User: A tryptophan sits on a helix amid charged residues in this site on a helix-turn-helix domain-containing protein from Eubacteriales. The target sequence is: MAVKQQAVKAIEPLPMLKTVEQMSRISGIGENKLRELMDKGEIEYVQNGNRRLLADAAIWDWYERNKISAGISKKGGNEKYVGSTKAG

The starting antibody Fv is: VH: EVQLVESGGGLVQPGGSLRLSCAASGFTVSSHAMHWVRQAPGKGLEWVGALIGPDYARYNSNLKSRFTISRDTSKNTVYLQMNSLRAEDTAVYYCARKADYPGTYAFGYWGQGTLVTVSS VL: DIQMTQSPSSLSASVGDRVTITCRASESINKYLSWYQQKPGKAPKLLIYNADNLESGVPSRFSGSGSGTDFTLTISSLQPEDFATYYCKQSRFSSFTFGQGTKVEIK

In silico complex, binder last:
Amino acid sequence: MAVKQQAVKAIEPLPMLKTVEQMSRISGIGENKLRELMDKGEIEYVQNGNRRLLADAAIWDWYERNKISAGISKKGGNEKYVGSTKAG
Amino acid sequence: EVQLVESGGGLVQPGGSLRLSCAASGFTVSSHAMHWVRQAPGKGLEWVGALIGPDYARYNSNLKSRFTISRDTSKNTVYLQMNSLRAEDTAVYYCARKADYPGTYAFGYWGQGTLVTVSS
Amino acid sequence: DIQMTQSPSSLSASVGDRVTITCRASESINKYLSWYQQKPGKAPKLLIYNADNLESGVPSRFSGSGSGTDFTLTISSLQPEDFATYYCKQSRFSSFTFGQGTKVEIK
Repeated sequence: MAVKQQAVKAIEPLPMLKTVEQMSRISGIGENKLRELMDKGEIEYVQNGNRRLLADAAIWDWYERNKISAGISKKGGNEKYVGSTKAG
Repeated sequence: EVQLVESGGGLVQPGGSLRLSCAASGFTVSSHAMHWVRQAPGKGLEWVGALIGPDYARYNSNLKSRFTISRDTSKNTVYLQMNSLRAEDTAVYYCARKADYPGTYAFGYWGQGTLVTVSS
Repeated sequence: DIQMTQSPSSLSASVGDRVTITCRASESINKYLSWYQQKPGKAPKLLIYNADNLESGVPSRFSGSGSGTDFTLTISSLQPEDFATYYCKQSRFSSFTFGQGTKVEIK
């Protein structure tokens, strides 16, 4: 009796430009959030027909702009950064 | 205390190559996007490019990939490799880092700059 | 690329004068604009981020305003240490563009 083993699919490289669905899966940002950011002009994308496509750079640019760094305490809205020394 | 110190500038012939260094202290270069900005003598500031995120680099489109930004985390240092240099690349080259305010992308930290002169 | 145009290119002013510098973007950059001061032989210094937020340690005589395409830096009462060149920079996406600069000289 032959035992069939289900073929393990090879991992295919992701495309350079990703759909909102693809980018949501790999970035951890929800699809609705990504569309909101695109609609507000807060994240870079290209329009390809009816689809919006993002490069990984767009996610990293958004992350760099919006990240909360260690040592920053956000209390009550627009508090300024404390505990950093600025170079002149 | 955050400090950035550029080095490696000098005189180079057209068509030549040069690697600039930006030694960082007071933070880890792998934890922050690192930028290069240049200024030709008597001219304004021009963004050159940056390392943003893990192994991602972004460049000024006008420089046509003649420049490459890399880092060595063991030395806490960022590099600008410049190839096929032209006279128009003569400038003071600064490294810069984003200020720590969330929701902005402003350069709060700068080095003193290093001069590159491209001349016969 | 988004073009940034500063006006004027240079100006002469006296200590105590109110100085206004403008920066125009070729397309909307929301509030993603910062202002820098640079003295000869020195690196630029951040003054204003997100159009109207003062950098820590910057005197309150500096202020910024605007959104979209039109932005203004104001020095309410010029001091001797304010004679410098001023640059705006857009940062809406990670494709940054500086204005060409405005030189503020002593009259």

How should I read the results?

Advisor: Structures and binding effects alike are computed, not measured, and may be mistaken. HC and LC mean the antibody's heavy and light chains, each numbered sequentially. Residues without either label belong to the target.

User: What do HC I52E, G53T and P54S do in CDR-H2?

Advisor: Predicted affinity decreases. HC Ile52 and Pro54 originally rest against Trp60, while HC Gly53 grazes Trp60 and Glu64. The mutant has no reliable pose, but polar replacements plausibly suit the indole ring poorly.

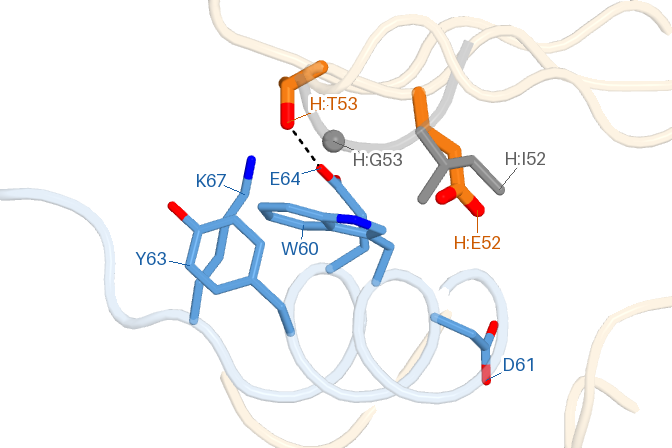
HC I52E and G53T near Trp60 and Glu64, with old side chains gray, new ones orange and target residues blue. Here and below, any dashes link polar atoms that lie close in one sampled model; the text counts only contacts that most of the models share.

User: And HC I52V with Y109D?

Advisor: This is expected to be a weaker binder, with no dependable placement. Valine may cover less of Trp60. HC Tyr109 has no steady target contact, but an aspartate there could disturb CDR-H3.

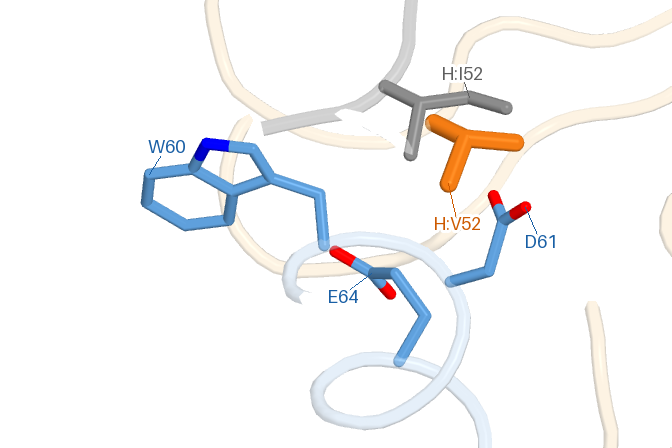
HC I52V beside Trp60, Asp61 and Glu64.

User: What about HC T104P with LC E55D?

Advisor: It is predicted to bind more weakly, and its pose is uncertain. HC Thr104 only brushes Arg65, and LC Glu55 makes no lasting contact. Proline may distort the neighboring HC Gly103, which hydrogen-bonds to Arg65 backbone to backbone.

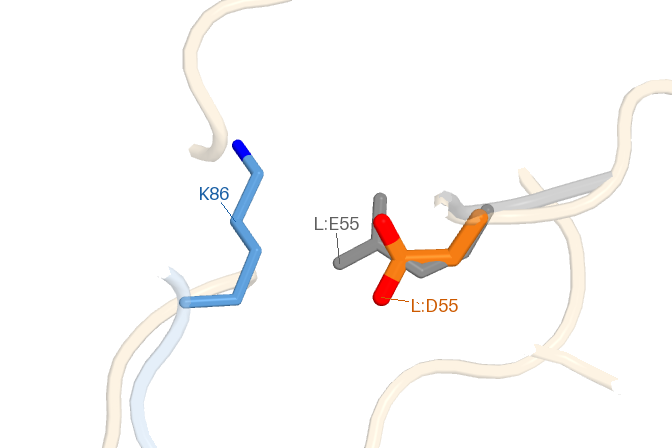
LC E55D near Lys86, with the mutant laid onto the earlier pose.

User: How do HC R58W, LC Y32W and LC L54S fare?

Advisor: The modelled interface deteriorates, leaving no trustworthy pose. Tryptophan cannot replace HC Arg58's salt bridges to Glu44 and Asp61. It also lacks the hydroxyl of LC Tyr32, which hydrogen-bonds to Glu42 and lies against Arg65. LC Leu54 is outside the interface.

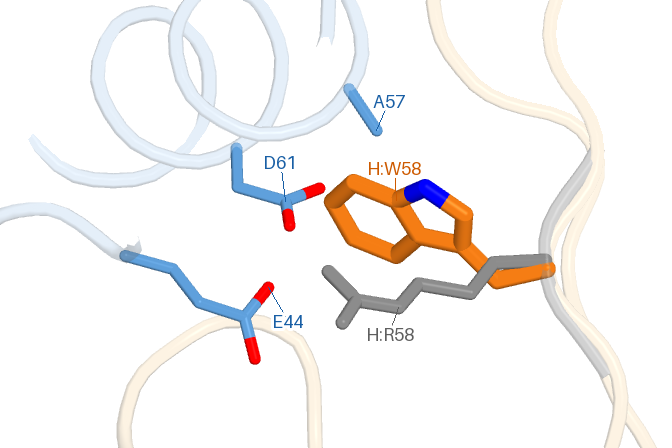
HC R58W near Glu44, Ala57 and Asp61, with the mutant overlaid on the earlier pose.

User: Suppose HC S31F accompanies LC E55D?

Advisor: Predicted affinity is about the same. HC residue 31 bonds to Lys67 through its backbone, which phenylalanine does too. LC Asp55 still makes no steady contact, pointing to HC T104P as the likelier problem earlier.

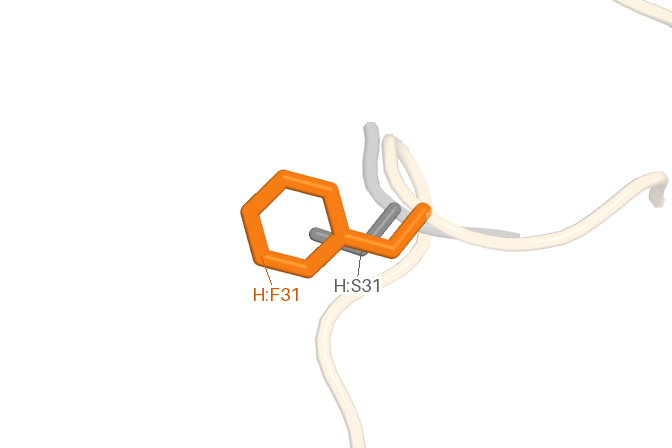
HC S31F, with no target residue close enough to draw.

User: What happens with LC R92S and S94R in CDR-L3?

Advisor: Predicted affinity decreases, and no pose is convincing. In the running best, LC Arg92 lies against Gly41 and bonds to its backbone, while LC Ser94 hydrogen-bonds to Asp61. Serine probably cannot reach Gly41, and arginine may be too bulky beside Asp61 despite the complementary charge.

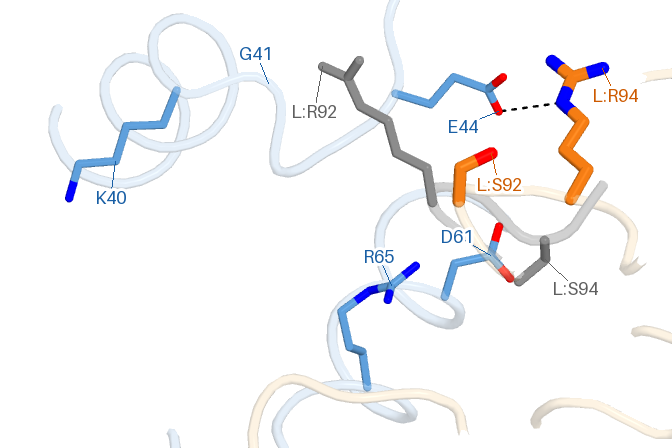
LC R92S and S94R near Gly41, Asp61 and Arg65.

User: And HC A99V, HC P102A and LC F93P?

Advisor: The modelled interface holds roughly level. LC Pro93 contacts Glu42 and Arg65, whereas phenylalanine covers Ile43 and Glu44. HC Ala102 settles against Asn66, and HC residue 99 stays out of contact. HC Arg58 gains packing with Asp61, but LC Arg92 loses its backbone bond to Arg65, so gains and losses may cancel.

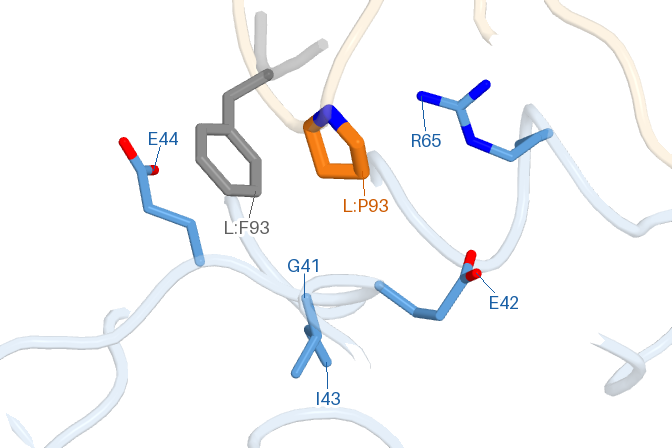
LC F93P beside Glu42, Ile43, Glu44 and Arg65.

User: How about HC P54I with LC R92Y and F93R?

Advisor: This mutant is expected to be a weaker binder and cannot be placed reliably. The changes affect residues touching Trp60, Gly41 and Ile43, so no single cause stands out. Losing LC Arg92's reach to the Gly41 backbone is one candidate.

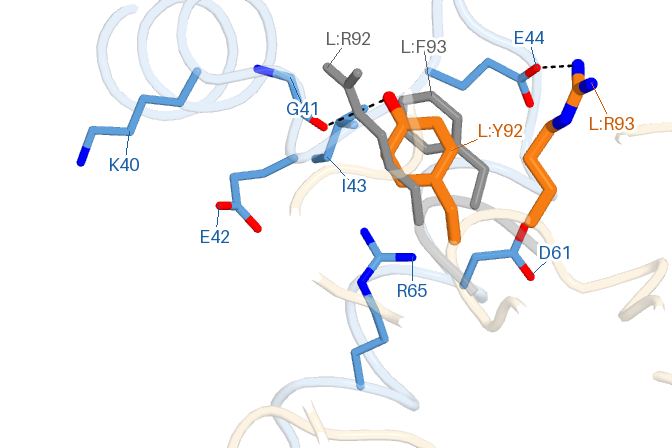
LC F93R and R92Y near Gly41, Ile43 and Glu44.

User: What if HC A33Y is paired with LC R92Y?

Advisor: Predicted affinity falls, without a credible pose. HC Ala33 sits against Glu64, where tyrosine may not fit. Every mutant so far replacing LC Arg92 fares worse, though always alongside other changes.

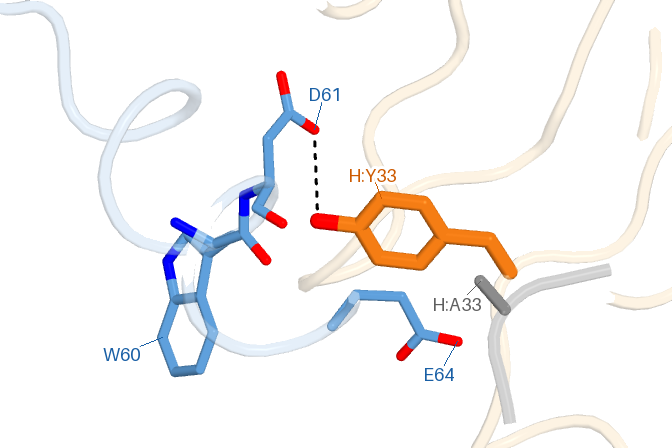
HC A33Y facing Trp60, Asp61 and Glu64.

User: What do HC T104S and Y105M do in CDR-H3?

Advisor: The modelled interface improves, making this the running best. HC Met105 keeps tyrosine's contacts with Glu64 and Arg65, HC Ser104 still skims Arg65, and HC Lys98 stops packing against it. Flexible methionine may fit Arg65's hydrocarbon stem better, though no new contact explains the gain.

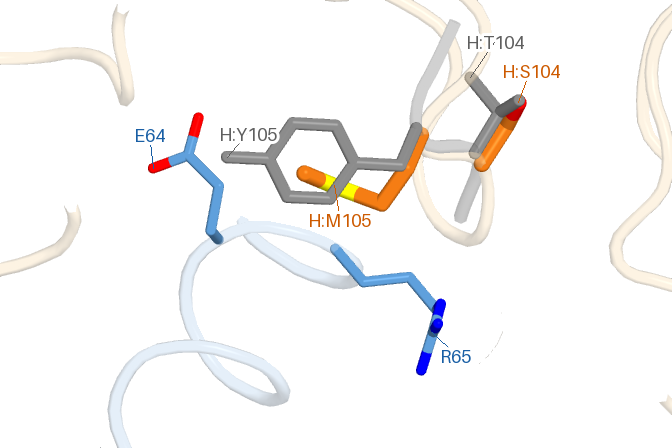
HC Y105M and T104S beside Glu64 and Arg65.

User: From there, what about HC A99I, Y101S and S104T?

Advisor: This is predicted to bind more tightly and becomes the running best, keeping HC Met105 and restoring HC Thr104. HC Ile99 has no steady contact, HC Ser101 gives up tyrosine's faint touch on Arg65, and HC Thr104 grazes it as serine does. These contacts leave the gain unexplained.

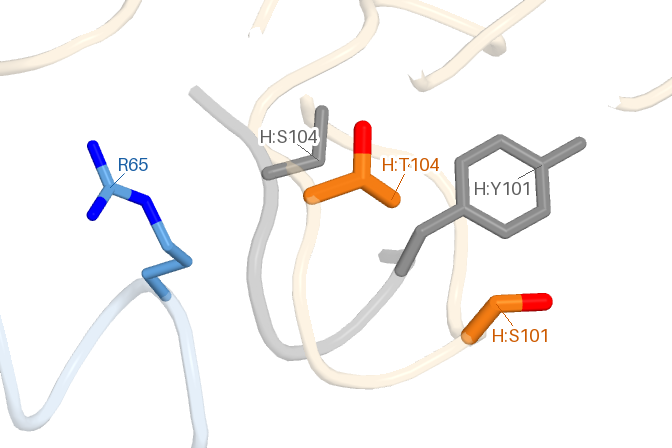
HC Y101S and S104T near Arg65.

User: And HC S31D with G103E?

Advisor: Predicted affinity decreases. Both positions keep their backbone bonds, to Lys67 and Arg65 respectively, but the pose shifts. HC Arg58 loses its Asp61 salt bridge and HC Ile52 leaves Glu64, although LC Ser94 gains a backbone bond to Asp61. Extra negative charge may suit this acidic surface poorly, or the loop may need glycine's flexibility.

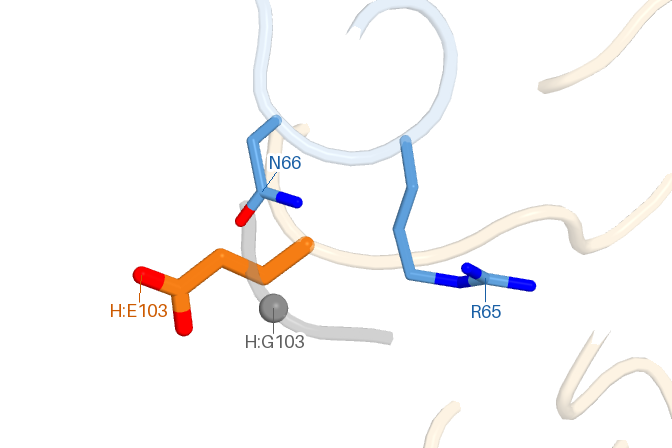
HC G103E beside Arg65 and Asn66.

User: What follows from HC G26R and D100N?

Advisor: Predicted affinity is essentially unchanged, although the pose moves. Neither position contacts the target steadily, in this mutant or the running best, which may explain the tolerance.

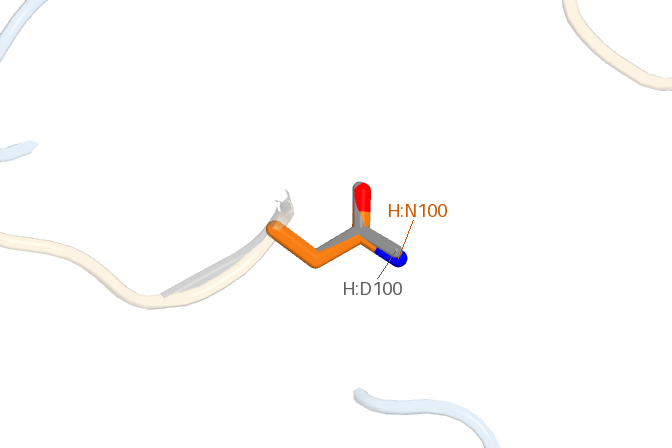
HC D100N, with the old binder laid onto the new pose and no target residue near enough to show.

User: How do HC P54I and D55G fare together?

Advisor: The mutant is expected to be a stronger binder, and both changes enter the running best. HC Ile54 takes over proline's contact with Trp60, while HC residue 55 stays out of contact. The pose shifts and HC Gly53 gains a backbone bond to Glu64, perhaps because the loop is freer. The gain comes despite losing HC Arg58's salt bridge to Glu44, LC Ser91's bond to Arg65 and LC Ser94's to Asp61. HC P54I also appears in an earlier, unfavorable mutant, so context seems to matter.

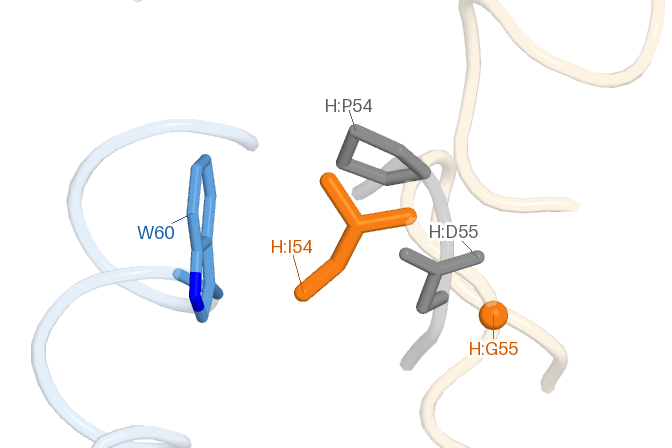
HC P54I and D55G near Trp60.

User: What about HC D100F with LC Y32H?

Advisor: It is predicted to bind more weakly. Yet HC Phe100 rests against Ile72, which aspartate hardly reaches. LC His32 keeps tyrosine's contacts and adds a hydrogen bond to Arg65, and LC Ser91 regains its bond there. The added contacts do not account for the decline.

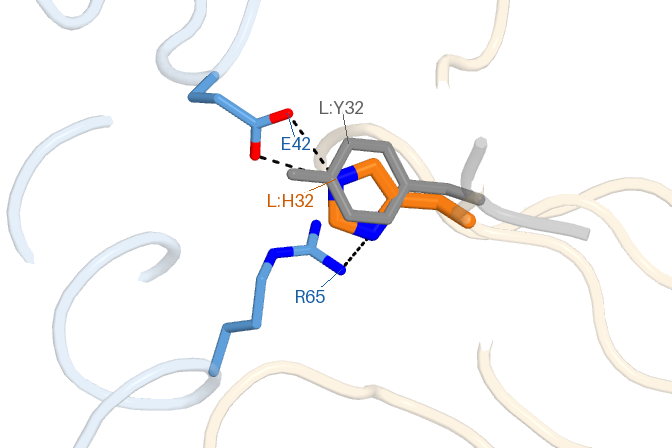
LC Y32H beside Glu42 and Arg65.

User: And HC T104S with LC N30A?

Advisor: Predicted affinity decreases sharply. LC Asn30 hydrogen-bonds to Glu42 and the backbones of Lys40 and Gly41. Alanine loses all of this, and the pose shifts. HC residue 104 brushes Arg65 either way, and serine there appears in an earlier improvement, so losing the asparagine's amide is the likelier cause.

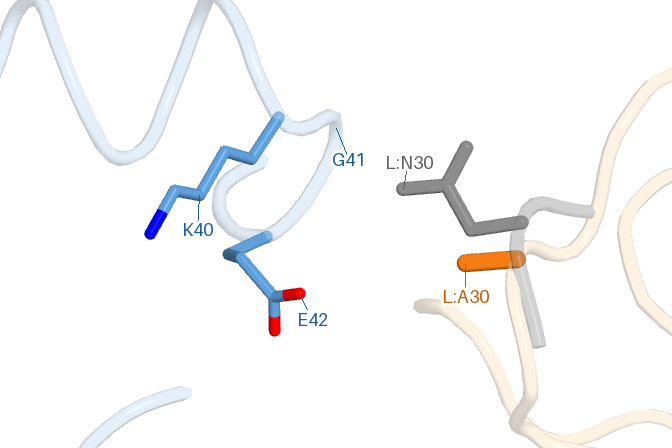
LC N30A near Lys40, Gly41 and Glu42.

User: Which design is best overall?

Advisor: The one carrying HC P54I, D55G, A99I, Y101S and Y105M. It is predicted to bind far more tightly than the start, with moderate confidence in its interface. Its sequence is: VH: EVQLVESGGGLVQPGGSLRLSCAASGFTVSSHAMHWVRQAPGKGLEWVGALIGIGYARYNSNLKSRFTISRDTSKNTVYLQMNSLRAEDTAVYYCARKIDSPGTMAFGYWGQGTLVTVSS VL: DIQMTQSPSSLSASVGDRVTITCRASESINKYLSWYQQKPGKAPKLLIYNADNLESGVPSRFSGSGSGTDFTLTISSLQPEDFATYYCKQSRFSSFTFGQGTKVEIK

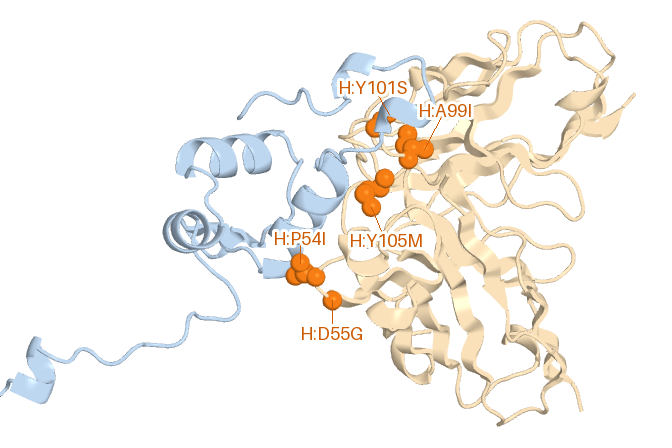
The whole final complex, target pale blue and binder pale orange, with side chains that differ from the start as orange spheres.

User: What does this target want from a binder?

Advisor: The predictions favor hydrophobic cover for Trp60 from HC Ile52, Ile54 and Tyr56, with HC Arg58 pairing with Asp61. Small HC Ala33 and Gly53 offer backbone bonds to Glu64. Arg65 is met by HC Met105, HC Gly103's backbone and LC Tyr32's ring. The stretch from Lys40 to Glu42 favors hydrogen-bond donors at LC Asn30, Tyr32 and Arg92.

They disfavor removing those donors, especially LC Asn30, and mutants with polar residues against Trp60, bulk at HC 33, proline at HC 104 or acids at HC 31 and 103. Because the changes come in groups, each individual preference remains an inference.